Engineer: This site on the target, a DUF2478 domain-containing protein from Magnetospirillum, is largely loops rich in alanine and proline, with charges of both signs nearby. How does a nanobody hold a surface with so little bulky side chain to grip?

The target sequence: MPAPSPAIAAVVYAPGQPVEALLRDFAAELAAAGVRLGGLLQRTVPGPDHCKCRMEVVELDSGRHLSISQDLGSGSSSCSLDPSALAEASGAVRRAVEARVELVMVNKYGKAEQSGGGLAAEMLQAMSEGVPLLTTVPAALVDDWRAFTGDAGALLAPEAAALRAWWQSGVG

The starting nanobody: QVQLQESGGGLVQAGGSLRLSCAASGSVSSDYVVTWYRQAPGKQREWVATMLKRGIELYASSVEGRFTLSRDNAKNTVYLQMNSLKPEDTAVYYCNLLTPKGNYWGQGTQVTVSS

Modelled complex:
């Protein structure tokens, strides 16, 4: 008899995998099925200069777009987080957890979260309060993610079938 | 710099087996992530399988149970054992090596499965 799936899951992705679209499509699928969703989905858009990246998040309960990175001008190779947009993103996740949505999605667990920043506290809140959590994790950070969750979460292949199987196994 | 060479492709009848190799040359740490992708003509590149640093293996549902990853760290080589091959497995197979120092791709090896 298979063990119940953990309520915490991370989609593991490697270079060239379209994980942003995967989560967007999954969120749309669950919303169409009437699942109450909260949290944020990230999308990466080209900046005004190909040497920069620009990140936006979409708040699931409002559809509102937040820019969470700053354009530091030409010559910069990093996208730094906009503190005010990060605070708004944090609030969106906290509201979803407090509302007891059926699934909180936070894309992603990345370098900021590895260092204890970004949305790490909000992910811990969801876990401690028992609200199901789905995120993405780069393959290079899987060991850090496992430490972050005390090895309690599921690691999902980056395809829709894995997400569906996880959800259908009794998480939701 | 790291260079990757895929090998082991070829023509095989449906139901047959092939073992692909992805050999890394150059200065490579043994602590790396390997991913196999495949691309059939006219289709988008498709993820096949990933081996994480600590040996956790993830497989696409289309190949799970038929394909198996393994690694020989002494040779800096990762293998993809492909069993019970089907015509829909026909594609160019690429390996990707992700290390702390870089993200490297091979040139690909052709696998053709005849009915």
């Amino acid at each position: 008899m298979p063990a119940p799936s953990p309520a915490i899951a991370a989609v593991v992705y490697a270079p060239g995998q379209p994980v942003e679209a995967l989560l967007r499509d999954f969120a749309a699928e669950l919303a169409a099925a009437g699942v109450r969703l909260g949290g944020l989905l990230q999308r990466t858009v080209p900046g005004p200069d190909h040497c920069k990246c620009r990140m936006e998040v979409v708040e699931l309960d409002s559809g509102r777009h937040l820019s969470i990175s700053q354009d530091l001008g030409s010559g910069s190779s990093s996208c730094s987080l906009d503190p005010s947009a990060l605070a708004e993103a944090s609030g969106a996740v906290r509201r979803a957890v407090e509302a007891r949505v059926e699934l909180v999605m936070v894309n992603k667990y990345g370098k900021a979260e590895q260092s204890g920043g970004g949305l790490a506290a909000e992910m811990l809140q969801a876990m401690s309060e028992g609200v199901p959590l789905l995120t993405t994790v780069p393959a290079a950070l899987v060991d850090d993610w496992r430490a972050f969750t005390g090895d309690a979460g599921a690691l999902l292949a980056p395809e829709a079938a894995a997400l569906r199987a996880w959800w259908q196994s009794g998480v939701g | 710099q790291v260079q990757l060479q895929e090998s082991g492709g070829g023509l095989v009848q449906a139901g047959g087996s092939l073992r692909l190799s992805c050999a890394a040359s150059g200065s490579v740490s043994s602590d790396y992530v390997v991913t196999w992708y495949r691309q059939a003509p006219g289709k988008q590149r498709e993820w096949v399988a990933t081996m994480l640093k600590r040996g956790i293996e993830l497989y696409a549902s289309s190949v799970e149970g038929r394909f198996t990853l393994s690694r020989d760290n002494a040779k800096n080589t990762v293998y993809l054992q492909m069993n019970s091959l089907k015509p829909e497995d026909t594609a160019v197979y690429y390996c990707n090596l992700l290390t702390p120092k870089g993200n490297y791709w091979g040139q690909g090896t052709q696998v053709t499965v005849s009915s």

Analyst: It has to combine close packing, hydrogen bonds and charge pairing. The structures here are computed, so every effect on binding is a prediction, not a measurement. Numbering runs sequentially along each chain, with no antibody scheme.

At the start, the binder's T35, Y37, L98 and N103 gather around the target's A14 and P15, while framework residues W47 and S61 meet the target's loop from A157 to E159. The binder's CDR2 lies along the target's A139 to D143. Each round alters the template, meaning the best design so far.

Engineer: We begin with I56E, in the binder's CDR2. How does it fare?

Analyst: Predicted affinity rises, and this becomes the template. The isoleucine only grazes the target's R146 and L155, whereas the glutamate forms a salt bridge with R146. The likely gain is that a marginal nonpolar contact gives way to a carboxylate facing a positive charge.

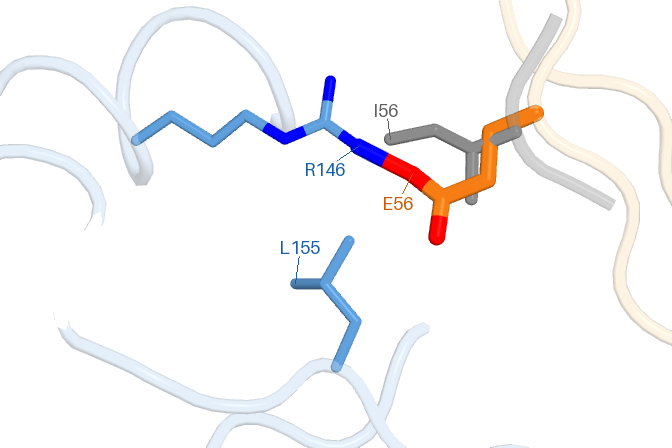
I56E beside the target's R146 and L155, with the old side chain gray, the new one orange and target residues blue. Here and below, any dashes link polar atoms that lie close in one sampled model; the text counts only contacts that most of the models share.

Engineer: What about L58I, further along CDR2?

Analyst: It ranks about level, so the template keeps leucine. Both side chains rest against the target's V12, and isoleucine also reaches A157. The spot seems to accept either shape of aliphatic group, and the added contact brings no clear benefit.

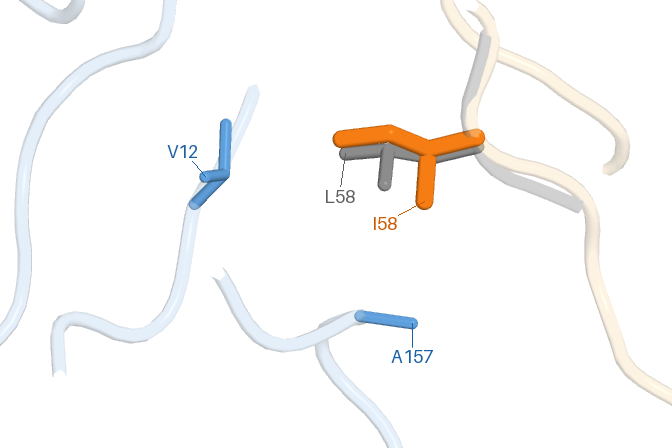
L58I with the target's V12 and A157.

Engineer: And V33R, in CDR1?

Analyst: Predicted affinity falls sharply. The binder's valine sits against the target's A139, but with arginine the complex has no reliable modelled arrangement, so there are no new contacts to read. Plausibly, a long, charged side chain is hard to accommodate against that small nonpolar residue.

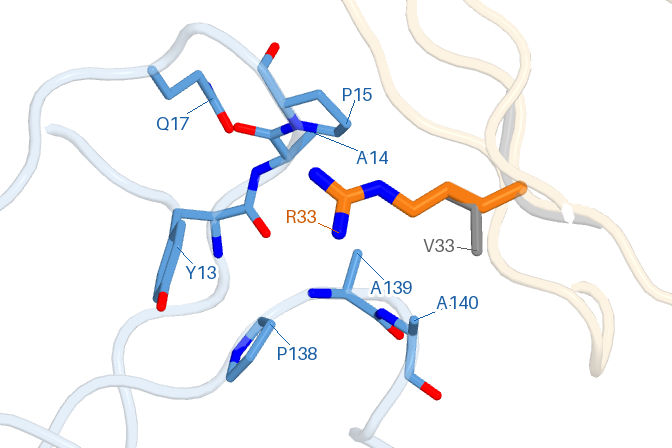
V33R, laid onto the earlier design's pose, with the target's Y13 to P15, Q17 and P138 to A140.

Engineer: Suppose V33G, E56I and N103D come together, one in each CDR.

Analyst: That design ranks far lower and is set aside. Its position on the target is uncertain. Glycine removes the side chain that meets the target's A139, isoleucine cannot keep the salt bridge to R146, and aspartate puts a charge where the binder touches P15. Reversing the first round probably costs something, but the blame cannot be divided.

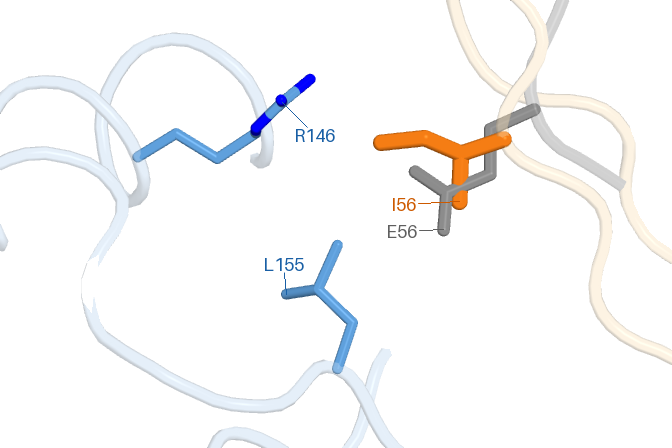
E56I with the target's R146 and L155.

Engineer: How does N103D do when paired with L52V in CDR2?

Analyst: Predicted affinity falls, though less steeply. The binder's L52 spans the target's A139 and V142, while the shorter valine reaches only V142. The binder's D103 is left just brushing P15, against which the asparagine fits closely. Packing thins in both places, so either change could be responsible, and neither is kept.

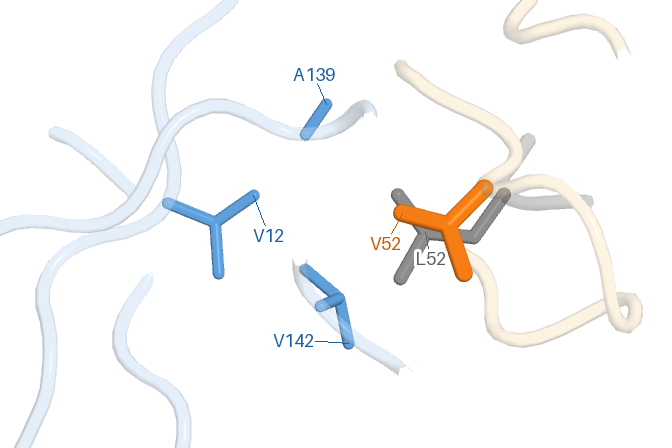
L52V with the target's V12, A139 and V142.

Engineer: What happens with L98F, in CDR3?

Analyst: It ranks lower, and leucine stays. In the template, leucine lies against the target's P15. Phenylalanine keeps that contact and adds A140, and a close approach of like charges, the binder's R54 and the target's R146, disappears. Both sound helpful, so the contacts do not explain the result. The ring may simply be too bulky here.

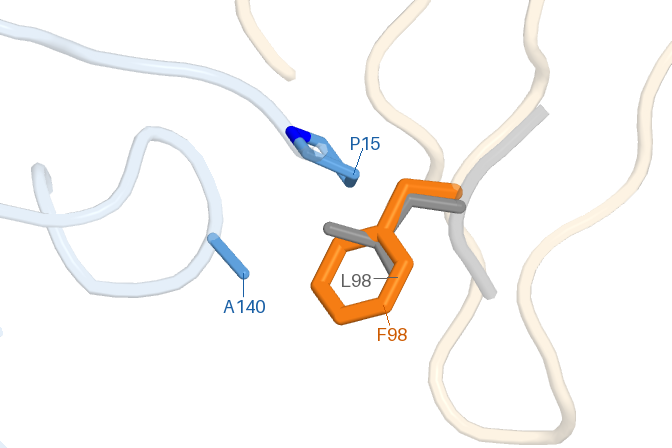
L98F with the target's P15 and A140.

Engineer: Take V34S in CDR1 along with L98A in CDR3.

Analyst: The pair ranks higher, and both changes enter the template. Alanine still meets the target's P15, as leucine does, and the binder's residue 34 has no lasting contact with the target in either form. A smaller residue at 98 may let the surfaces settle together, which would fit the phenylalanine result. Serine could also act indirectly through the binder's fold, so neither change earns the credit alone.

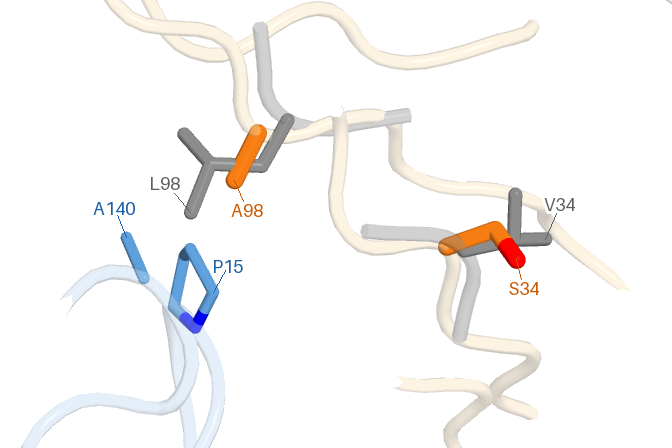
L98A and V34S with the target's P15 and A140.

Engineer: Back in CDR2, what does R54Y do?

Analyst: It brings a large fall in predicted affinity. The binder's arginine both lies against the target's D143 and forms a salt bridge with it. Tyrosine preserves the touch but has no positive charge to offer. The binder's N96, which contacts P15 in the template, also loses that contact. I infer that charge matters at 54, and R54 stays.

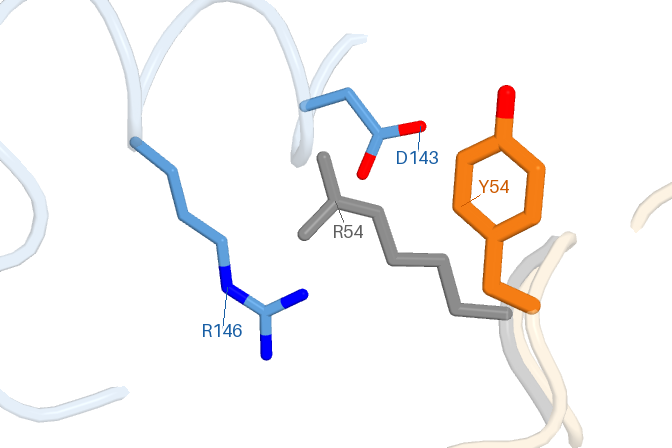
R54Y with the target's D143 and R146.

Engineer: What of K53Q and L58R in CDR2, with N96S in CDR3?

Analyst: Together they rank far lower, with no dependable placement on the target. In the template, the binder's K53 rests on the target's A140 and hydrogen-bonds to its backbone, L58 covers V12, and N96 meets P15. The changes remove a charge at 53, put one against a nonpolar patch at 58 and shorten 96. Any of these could hurt, and none is carried forward.

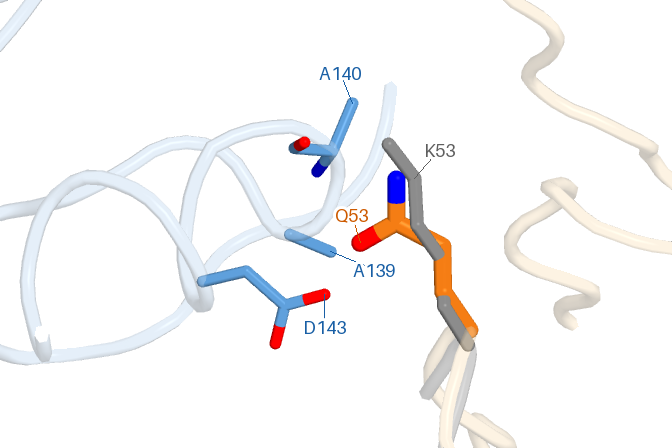
K53Q, laid onto the earlier design's pose, with the target's A139, A140 and D143.

Engineer: Consider L52H, E56M and L58K, all within CDR2.

Analyst: Predicted affinity falls a long way, and the template stands. Again the modelled binding mode is too uncertain to read. Polar side chains replace the leucines that cover the target's A139, V142 and V12, while methionine gives up the charge that pairs with R146. That looks like a mismatch at each position, though their separate effects are unknown.

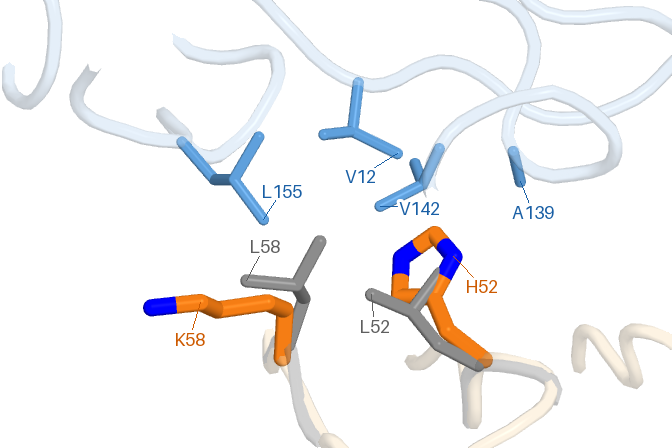
L52H and L58K, laid onto the earlier design's pose, with the target's V12, A139, V142 and L155.

Engineer: And K53H by itself?

Analyst: This single change ranks far lower, so lysine remains. Histidine still touches the target's A140 but loses the hydrogen bond to its backbone, and the binder's A98 comes away from P15. Histidine is shorter, stiffer and mostly neutral, so lysine's reach or its charge, near the target's acidic D143, may be what is missed.

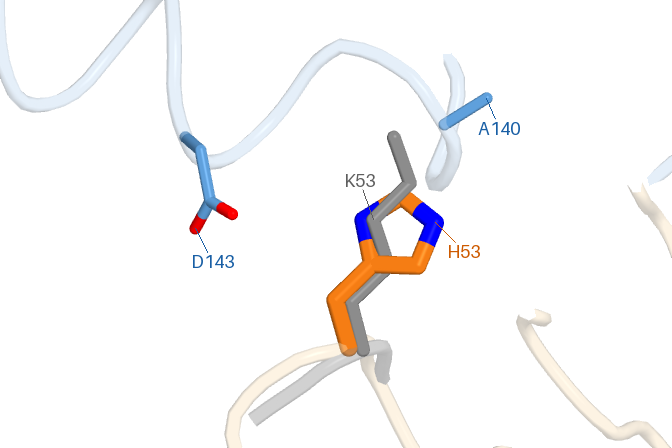
K53H with the target's A140 and D143.

Engineer: How about T35N in CDR1, combined with N96S?

Analyst: Predicted affinity falls heavily, and both are dropped. Asparagine at 35 still meets the target's A14, as threonine does. Serine at 96, however, no longer holds contact with P15, and the binder's A98 loses P15 too. Looser packing around that proline is a reasonable explanation, but N96S never appears alone, and T35N may contribute.

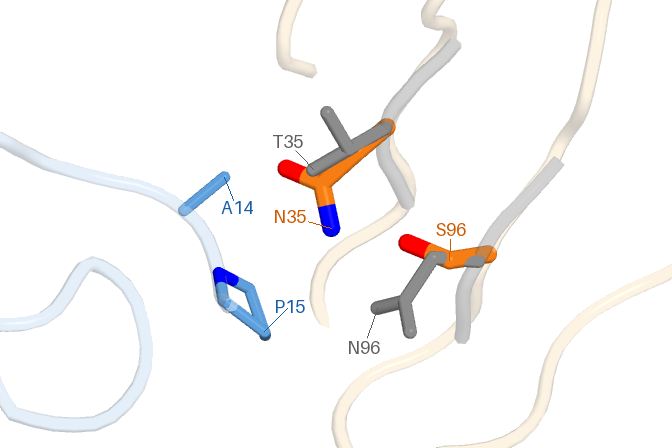
T35N and N96S with the target's A14 and P15.

Engineer: What comes of T50V, L52Y and K53T in CDR2?

Analyst: The variant ranks far below the template, and no trustworthy complex emerges. The binder's T50 only skims the target's A14 and A139, so the other changes have more to disturb. Tyrosine puts a large ring where leucine fits against A139 and V142, and threonine lacks the length of the lysine that bonds to A140's backbone. Those are suspects, with no individual cause established.

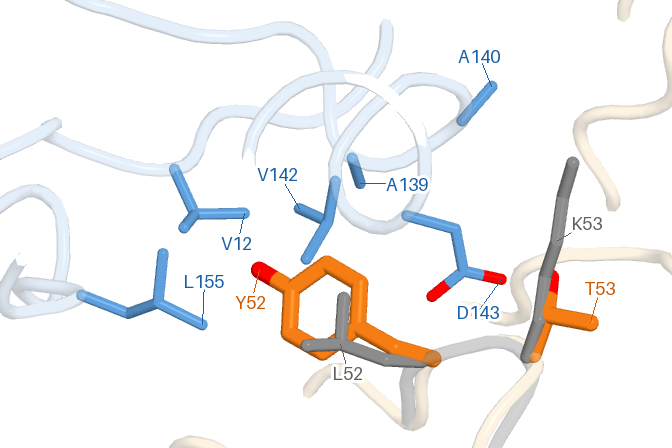
L52Y and K53T, laid onto the earlier design's pose, with the target's V12, A139, A140, V142, D143 and L155.

Engineer: Where do E57T in CDR2, plus K101D and G102D in CDR3, leave us?

Analyst: Predicted affinity rises, and all three join the template. None of the old residues has a persistent contact with the target, nor do the new T57 and D102. But the binder's D101 forms a salt bridge with the target's K111, where the previous lysine offers only a like charge. The binder's P100 also gains a backbone hydrogen bond to K111 and settles against A140.

Meanwhile, the binder's K53 leaves A140 and now pairs with the target's D143, so that backbone bond is evidently dispensable in this arrangement. The new CDR3 contacts are the most visible explanation for the gain, although no variant separates the three changes.

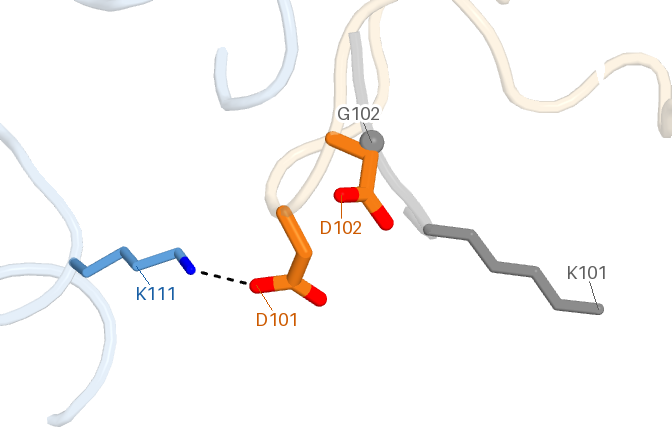
K101D and G102D with the target's K111, the old binder laid onto the new pose.

Engineer: And V33A, in CDR1?

Analyst: Predicted affinity is essentially unchanged, so valine stays. In this template it touches the target's A139 and A140, while alanine keeps only A139. Set beside the arginine result, that suggests a small nonpolar residue is enough at 33.

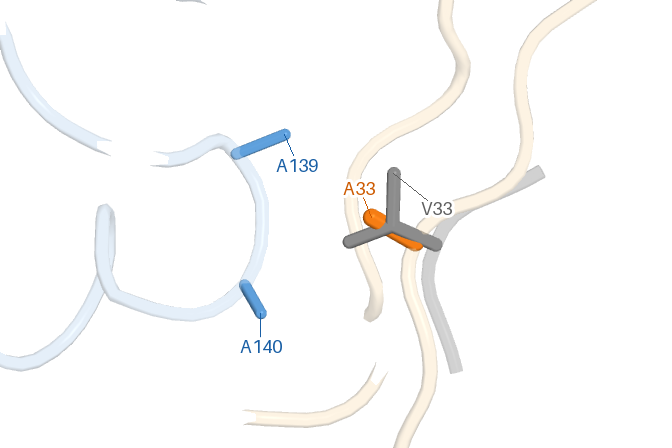
V33A with the target's A139 and A140.

Engineer: Which design comes out best overall?

Analyst: The template carrying V34S, I56E, E57T, L98A, K101D and G102D. It ranks far higher than the start, and its interface is predicted with confidence.

Its sequence: QVQLQESGGGLVQAGGSLRLSCAASGSVSSDYVSTWYRQAPGKQREWVATMLKRGETLYASSVEGRFTLSRDNAKNTVYLQMNSLKPEDTAVYYCNLATPDDNYWGQGTQVTVSS

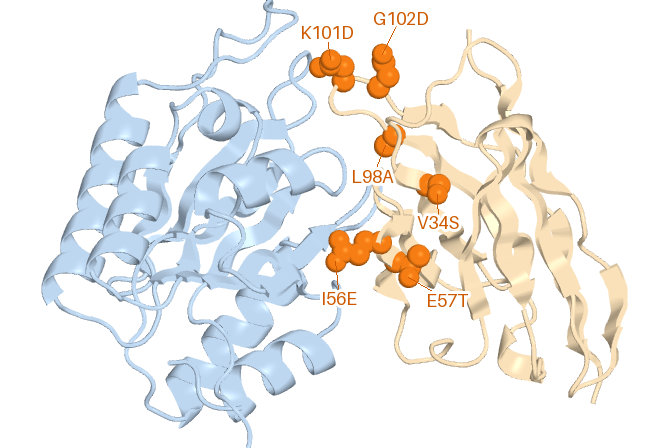
The whole final complex, with the target pale blue, the binder pale orange and side chains that differ from the start as orange spheres.

Engineer: So what does this target want from a binder?

Analyst: The predictions favor compact packing with matched charges around it. For charge, they favor acidic binder residues at 56 and 101, facing the target's R146 and K111, and long basic ones at 53 and 54, facing D143. The evidence is most direct at 53, 54 and 56, where single changes shift the ranking.

For packing, they favor aliphatic side chains at binder positions 52 and 58, over the target's A139, V142 and V12, and a small nonpolar one at 33. The best design surrounds the target's P15 with N96, A98 and N103, and sets P100 against A140 and L141. Its framework contributes too: Y37 and R45 hydrogen-bond to the target's backbone from A14 to G16, and W47 and S61 hold the loop from A157 to E159, though no round varies those residues.

The predictions argue against arginine at 33, phenylalanine at 98 and trading the basic residues at 53 or 54 for rings. Less certainly, since the changes come in groups, they disfavor polar replacements for the CDR2 leucines and anything that loosens the fit around the target's P15.